This site on an HPt domain-containing protein from Paracoccaceae asks a binder to cover greasy side chains that lie among charged ones. Its helices present leucine, isoleucine, valine, methionine and phenylalanine beside many acidic residues, which are costly to bury without a polar partner. All structures and outcomes here are model predictions, untested by experiment.

Target: MGNPREAPVIDRERLQELRHEIGEEDFAEVVTMFLDEMRASLQDLRNTPAMAGQDALHGLRGSALNLGFTDFADACTKAEHRAAAGQPVDVVYLDWLFSESVSSVRTDLPATVA

Starting nanobody: QVQLVESGGGLVQAGGSLRLSCAASGSTSSIFLMGWYRQAPGKERELVAAILTKSGFTYYADSVKGRFTISRDNAKNTVYLQMNSLKPEDTAVYYCAARVRGRRPPYWGQGTQVTVSS

Co-folded model of the target and the binder:
């Protein structure tokens, strides 16, 4: 059983601010945009030869903060520091934490968001 | 189809300013977001700033917040990026992007080079 024992920290107030600011019609499209960008960056990390990925991690952090994915953004920052120090990036952990973050906010997102 | 044409790039000394423009043409009625991405040599393309066509909501990457301003003119088919207090790390090709409802990949411009010398 692949635990973490704790649910990821999410800034739900940030999500509600985003929704109020941009309106319901555009909220689904904008969230889809950020999630698609994060999925593409995670794919780039999976395909990158050892030790590379600092640019992808930087982009992931920015998108994560827009959605309030606070723990994921922190994990991206730590991974970025590891990559800069020549340490391998734990993409399996990042993939898992991303999935848990989306799952944590599922009810806050429009049904059309995959 | 949407065509995007960027202009305004160039060489500038650190601390200087540039203003980029992006004009959209073609089937522009469903554009919900216009924005700027940049890509430095050997680096991934990153989102720099975006503006929503309906609400006017703006997004900025942390690295440019307070220095760059995205705006849209009254025609709503042209966006601008005012870049102040430029740093050598801002050196990149800047790409305009337009996102259309129901289409996953954005439309991209050809890019305009911005070079900031120290």
């Amino acid at each position: 059983m692949g635990n973490p024992r704790e649910a990821p920290v999410i800034d739900r107030e940030r999500l509600q601010e985003l929704r109020h600011e941009i309106g319901e019609e555009d909220f689904a499209e904008v969230v889809t945009m950020f999630l698609d960008e994060m999925r593409a960056s995670l794919q780039d990390l999976r395909n990158t030869p050892a030790m590379a990925g600092q640019d992808a991690l930087h982009g992931l952090r920015g998108s994560a903060l827009n959605l309030g994915f606070t723990d994921f953004a922190d994990a991206c920052t730590k991974a970025e520091h590891r990559a800069a120090a020549g340490q391998p990036v734990d993409v399996v952990y990042l993939d898992w934490l991303f999935s848990e973050s989306v799952s944590s906010v599922r009810t806050d997102l429009p049904a059309t968001v995959a | 189809q949407v065509q995007l044409v960027e202009s305004g790039g160039g060489l500038v000394q650190a601390g200087g300013s540039l203003r980029l423009s992006c004009a959209a043409s073609g089937s522009t009625s469903s554009i919900f977001l216009m924005g700027w991405y940049r890509q430095a040599p050997g680096k991934e393309r990153e989102l720099v700033a975006a503006i929503l066509t309906k609400s006017g909501f703006t997004y900025y990457a942390d690295s440019v917040k307070g220095r760059f301003t995205i705006s849209r003119d009254n025609a709503k088919n042209t966006v601008y990026l005012q870049m102040n207090s430029l740093k050598p790390e801002d050196t990149a090709v800047y790409y305009c992007a337009a996102r259309v409802r129901g289409r996953r990949p954005p439309y991209w411009g050809q890019g305009t080079q911005v070079t900031v010398s120290s």

Numbering runs sequentially along each chain, not by an antibody scheme. Substitutions are always in the binder.

## Candidate 1: L52S/R99L

In the starting design, CDR2's L52 touches target I22 and V30, while CDR3's R99 lies against target M33 and forms a salt bridge with E37. Within the binder, L52S/R99L sharply decreases predicted affinity. No reliable pose emerges, possibly because a hydrophobic contact and a charge pair disappear together.

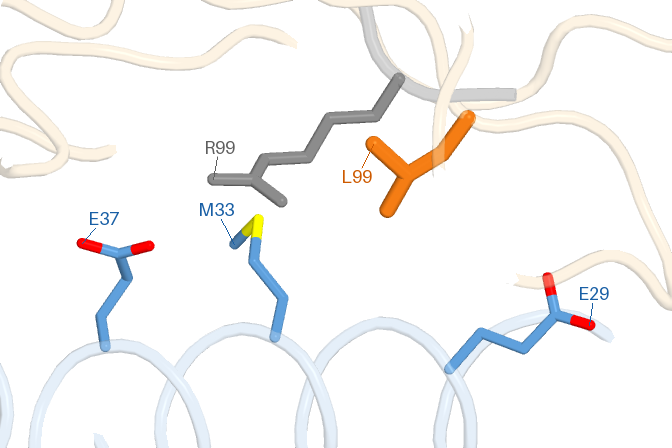
R99L near target E29, M33 and E37, with the old side chain gray, the new one orange and target residues blue. The close-ups each come from a single predicted structure, whose polar contacts are dashed; the text follows the consensus of the predictions, so the two can differ.

## Candidate 2: F32M/F57L

F32 in CDR1 touches target E29, and F57 in CDR2 covers target L18, E21 and I22. The F32M/F57L variant is predicted to bind about as well as the starting design, which is kept. The pose shifts: M32 adds target D26, L57 retains only E21, and framework E44 and L47 gain backbone hydrogen bonds. Gains and losses may cancel.

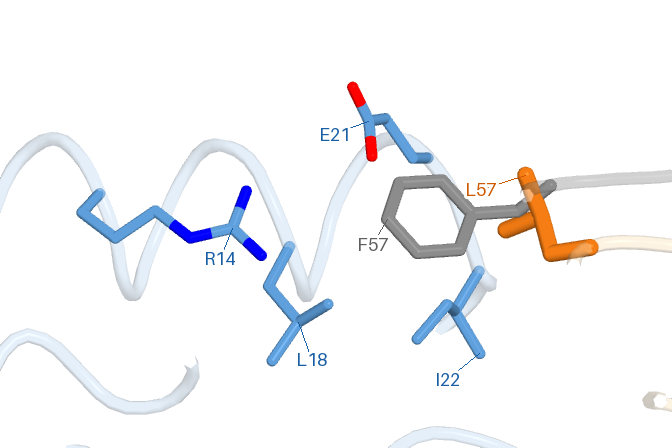
F57L near target R14, L18, E21 and I22.

## Candidate 3: R99L/R104S

R99 pairs with target E37. R104, also in CDR3, touches target T32 and pairs with D36, though it sits near the like-charged R39. The R99L/R104S change seems to hurt badly, leaving the placement uncertain. Removing two positive charges probably suits this acidic helix poorly.

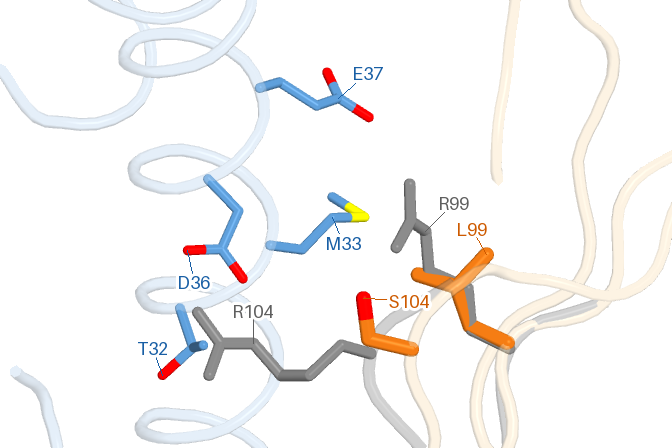
R99L/R104S laid onto the earlier pose, with target T32, M33, D36 and E37.

## Candidate 4: L52I/F57Y

L52 meets target I22 and V30, and F57 meets L18, E21 and I22. L52I/F57Y increases predicted affinity, making this the best design so far. I52 touches target D26 and V30. Y57 keeps the ring's contacts and adds a hydrogen bond to target R14, a plausible source of the gain, though I52 may contribute.

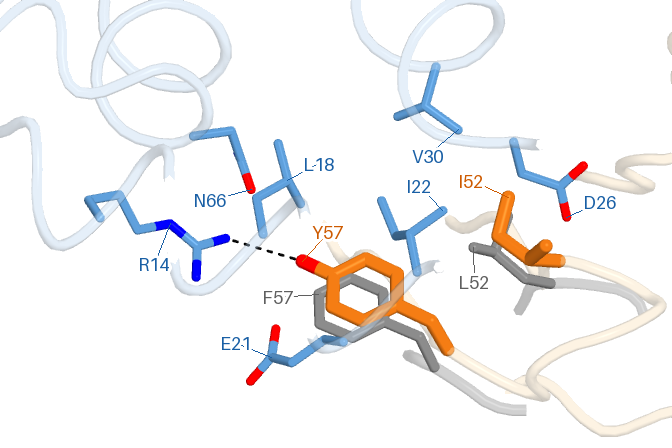
L52I/F57Y with target R14, L18, E21, I22, D26, V30 and N66.

## Candidate 5: L33M/R101H

CDR1's L33 rests against target M33, and CDR3's R101 now forms salt bridges with target E25 and D26. The L33M/R101H variant is expected to bind about as well as candidate 4, which stays. The new methionine keeps leucine's contact. H101 hydrogen-bonds to target D26 and touches E29, perhaps offsetting the lost salt bridges.

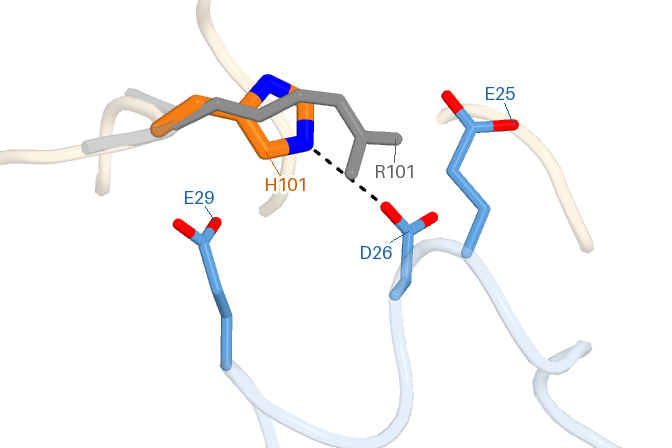
R101H with target E25, D26 and E29.

## Candidate 6: F32L/Y59F

F32 touches target E29, while CDR2's Y59 lies against target F34 and N66. The F32L/Y59F change seems to help and is carried forward. L32 adds target D26 and V30, and F59 adds L18 and V30. Without its hydroxyl, the ring may settle better among these nonpolar residues. Framework E44 and E46 also gain hydrogen bonds, while I52 loosens and K54 loses its salt bridge to target E25, so the credit is hard to assign.

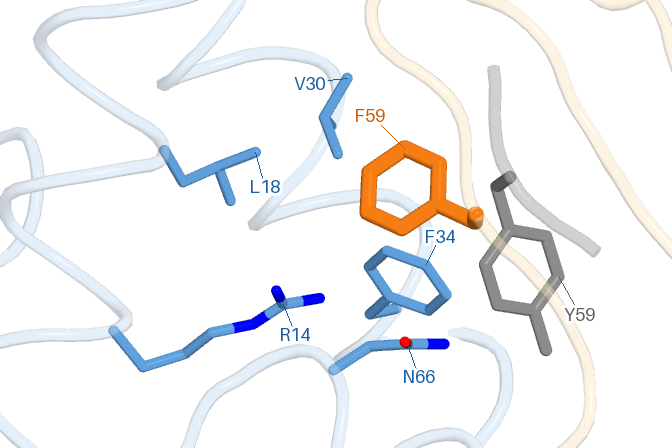
Y59F with target R14, L18, V30, F34 and N66.

## Candidate 7: L33Y/I52S

L33 contacts target M33, whereas I52 only grazes target I22, D26 and V30. L33Y/I52S greatly decreases predicted affinity relative to candidate 6, and no dependable pose is found. Tyrosine may crowd the target methionine, or serine may leave a gap beside the hydrophobic patch.

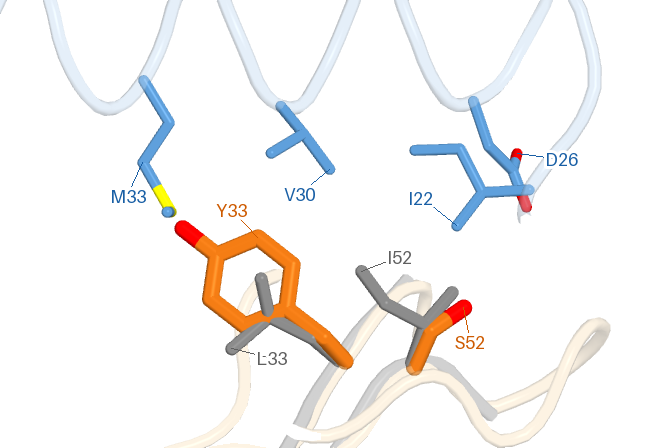
L33Y/I52S laid onto the earlier pose, with target I22, D26, V30 and M33.

## Candidate 8: L32M/P106F

L32 touches target D26, E29 and V30, and CDR3's P106 has no lasting target contact. The L32M/P106F variant is predicted to bind more avidly than candidate 6 and becomes the best design so far. M32 gives up V30, but F106 reaches target M33, where an aromatic ring could bury more of the methionine. R99 also switches its salt bridge from target E37 to E29. Neither substitution is tested alone.

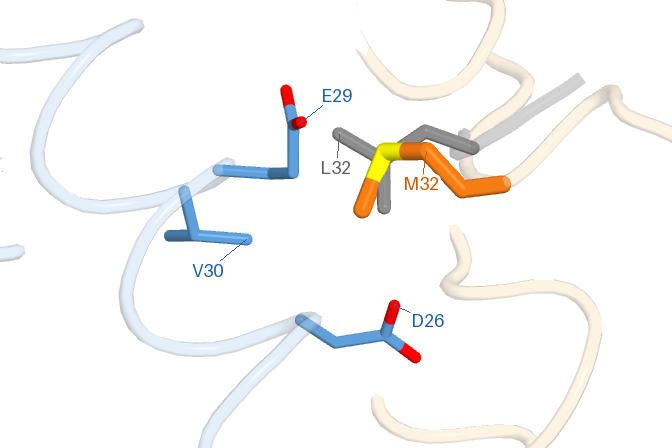
L32M with target D26, E29 and V30.

## Candidate 9: Y57R/F59M

Y57 hydrogen-bonds to target R14 and covers L18, E21 and I22, while F59 meets L18, V30, F34 and N66. The Y57R/F59M change seems to hurt severely against candidate 8. The model cannot place the binder reliably. Both rings leave the hydrophobic patch, and arginine may also be repelled by target R14.

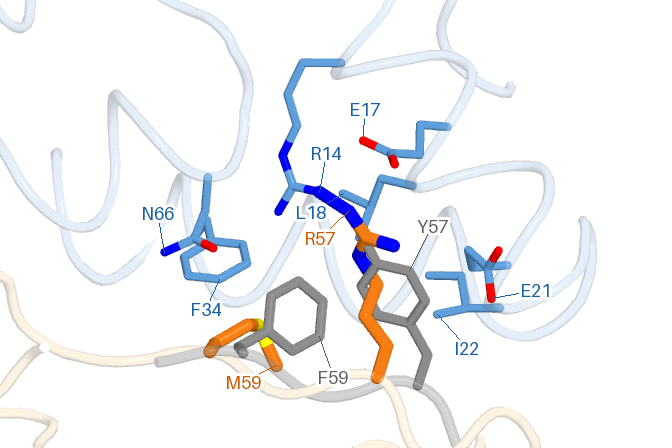
Y57R/F59M with target R14, E17, L18, E21, I22, F34 and N66.

## Candidate 10: T53I/R99K

CDR2's T53 makes no persistent contact, and R99 pairs with target E29 while touching M33. T53I/R99K leaves predicted affinity about unchanged, so candidate 8 stays. I53 likewise has no steady partner. K99 preserves both interactions, suggesting that either long, positive side chain serves here.

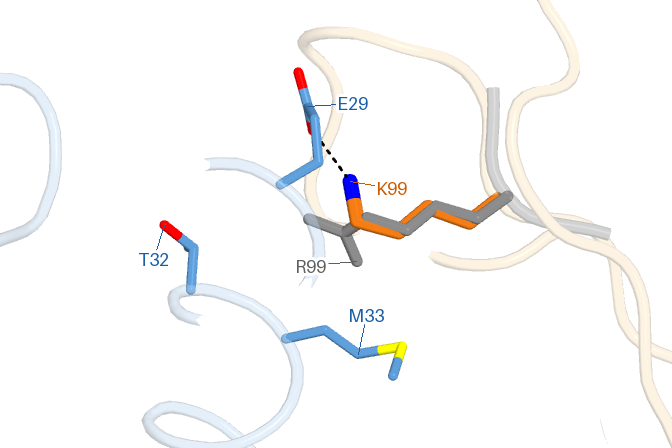
R99K with target E29, T32 and M33.

## Candidate 11: L33H/I52M

L33 sits against target M33, and I52 against target D26. The L33H/I52M variant is predicted to bind less avidly than candidate 8 and is dropped. Yet H33 adds a hydrogen bond to target E29, and M52 extends to E29, V30 and M33. These contacts do not explain the decline, although burying a polar histidine could carry a cost.

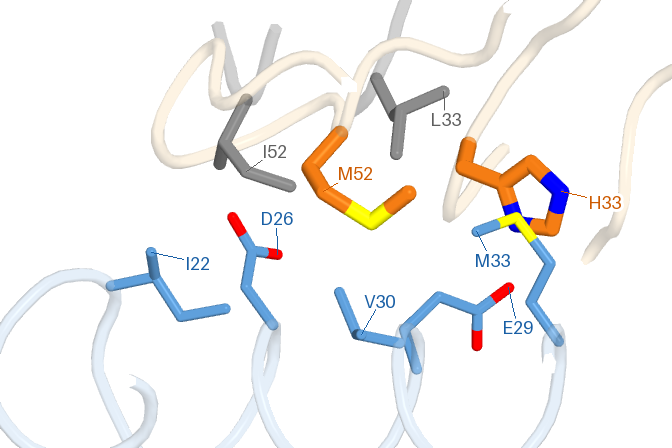
L33H/I52M with target I22, D26, E29, V30 and M33.

## Candidate 12: S55P/R101S

CDR2's S55 touches target I22, and R101 pairs with target E25 and D26. The S55P/R101S change seems to hurt greatly compared with candidate 8, with no trustworthy pose. Proline may distort the loop, and serine may be too short to reach the carboxylates as histidine did.

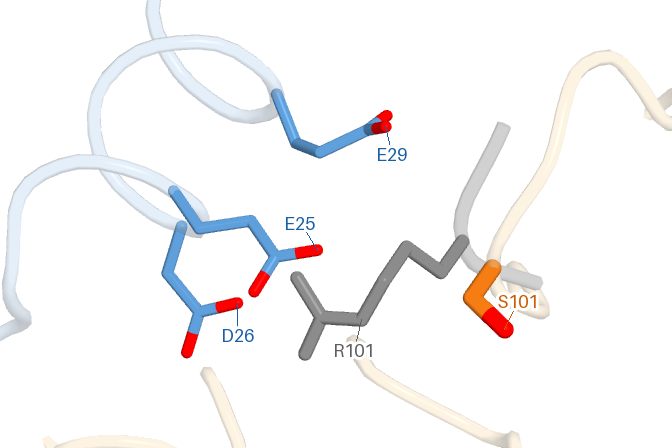
R101S laid onto the earlier pose, with target E25, D26 and E29.

## Candidate 13: S55T/Y57N

S55 and Y57 both meet target I22, with Y57 also reaching R14, L18 and E21. S55T/Y57N steeply decreases predicted affinity relative to candidate 8, and the binding mode is unresolved. Small, polar asparagine probably cannot cover the nonpolar surface, though threonine's added branch may also matter.

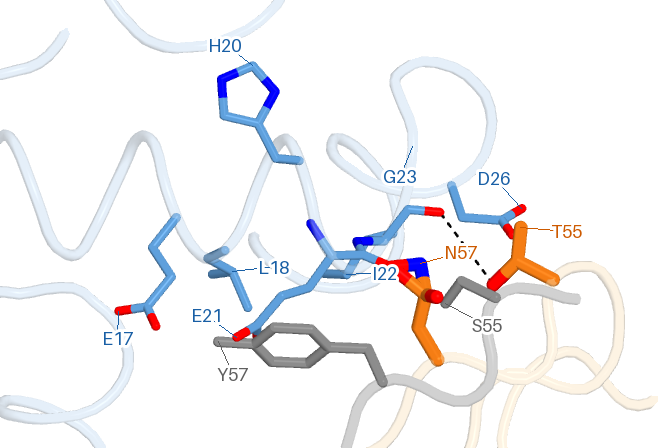
S55T/Y57N with target E17, L18, H20, E21, I22, G23 and D26.

## Candidate 14: M32Y/F59N

M32 lies along target D26 and E29, and F59 against L18, V30, F34 and N66. The M32Y/F59N variant is expected to bind far less avidly than candidate 8. No convincing complex results. Since position 32 has already accommodated a ring, putting a polar amide into the greasy patch is the likelier cause.

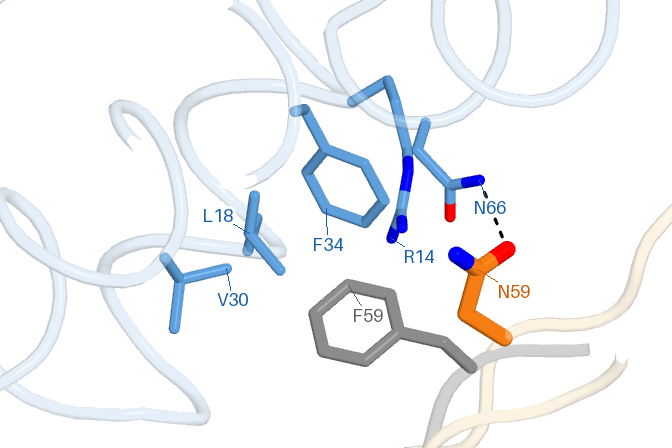
F59N with target R14, L18, V30, F34 and N66.

## Candidate 15: Y57F/F59Y

Y57 offers its hydroxyl to target R14, while F59 meets L18, V30, F34 and N66. Y57F/F59Y, which restores both starting residues, seems to hurt considerably against candidate 8. F57 keeps the ring contacts but loses the hydrogen bond, and Y59 loses L18 and V30. The pair effectively moves one hydroxyl, suggesting that its location matters greatly.

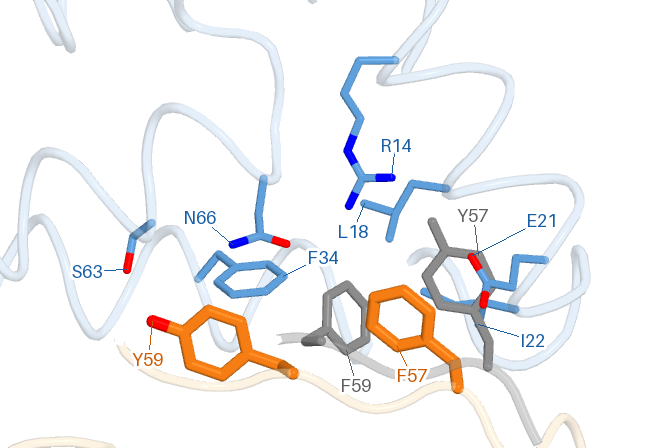
Y57F/F59Y with target R14, L18, E21, I22, F34, S63 and N66.

## Candidate 16: M32L/S55P

M32 touches target D26 and E29, and S55 touches I22. M32L/S55P markedly decreases predicted affinity relative to candidate 8. L32 regains target V30 and P55 adds E21, but I52 loses D26 and R99 loses its salt bridge to E29. Leucine was acceptable in candidate 6, so suspicion falls on proline constraining CDR2.

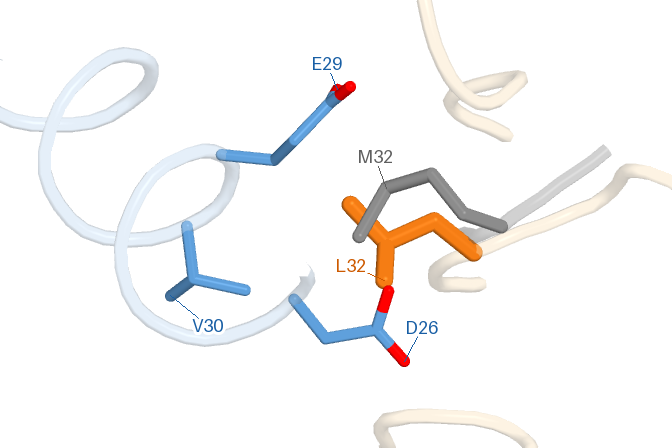
M32L with target D26, E29 and V30.

## What the target wants

The best design overall is candidate 8, which carries F32M/L52I/F57Y/Y59F/P106F. It has a confidently modelled interface and is predicted to bind far better than the start.

Final nanobody: QVQLVESGGGLVQAGGSLRLSCAASGSTSSIMLMGWYRQAPGKERELVAAIITKSGYTFYADSVKGRFTISRDNAKNTVYLQMNSLKPEDTAVYYCAARVRGRRPFYWGQGTQVTVSS

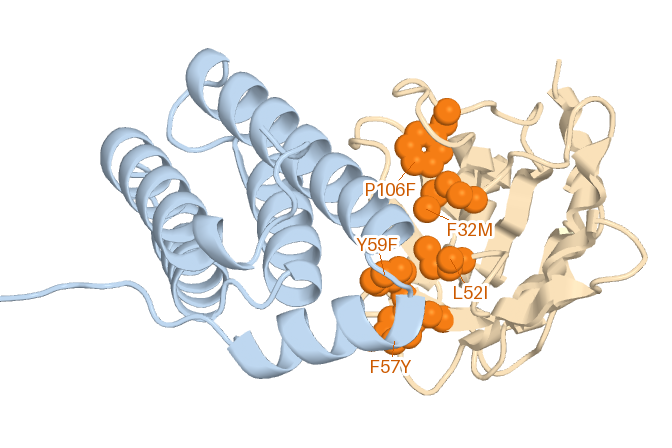
The final complex, with the target pale blue, the binder pale orange and side chains that differ from the start as orange spheres.

The predictions favor two CDR2 rings over the target's hydrophobic patch: tyrosine at 57, hydrogen-bonding to R14 at its edge, and phenylalanine at 59, against L18, V30 and F34. They favor methionine or leucine at binder positions 32 and 33, isoleucine at 52, serine at 55, and phenylalanine at 106 against target M33. The acidic residues appear best met by arginine or lysine at 99, arginine or histidine at 101, and arginine at 104, while framework Y37 and D62 pair with target E37 and R61.

Because the substitutions come in pairs, individual effects remain inferences. Even so, the predictions argue against serine at 52, proline at 55, histidine or tyrosine at 33, asparagine in place of either CDR2 ring, and trading CDR3 arginines for leucine or serine. Extra contacts alone do not guarantee better predicted binding.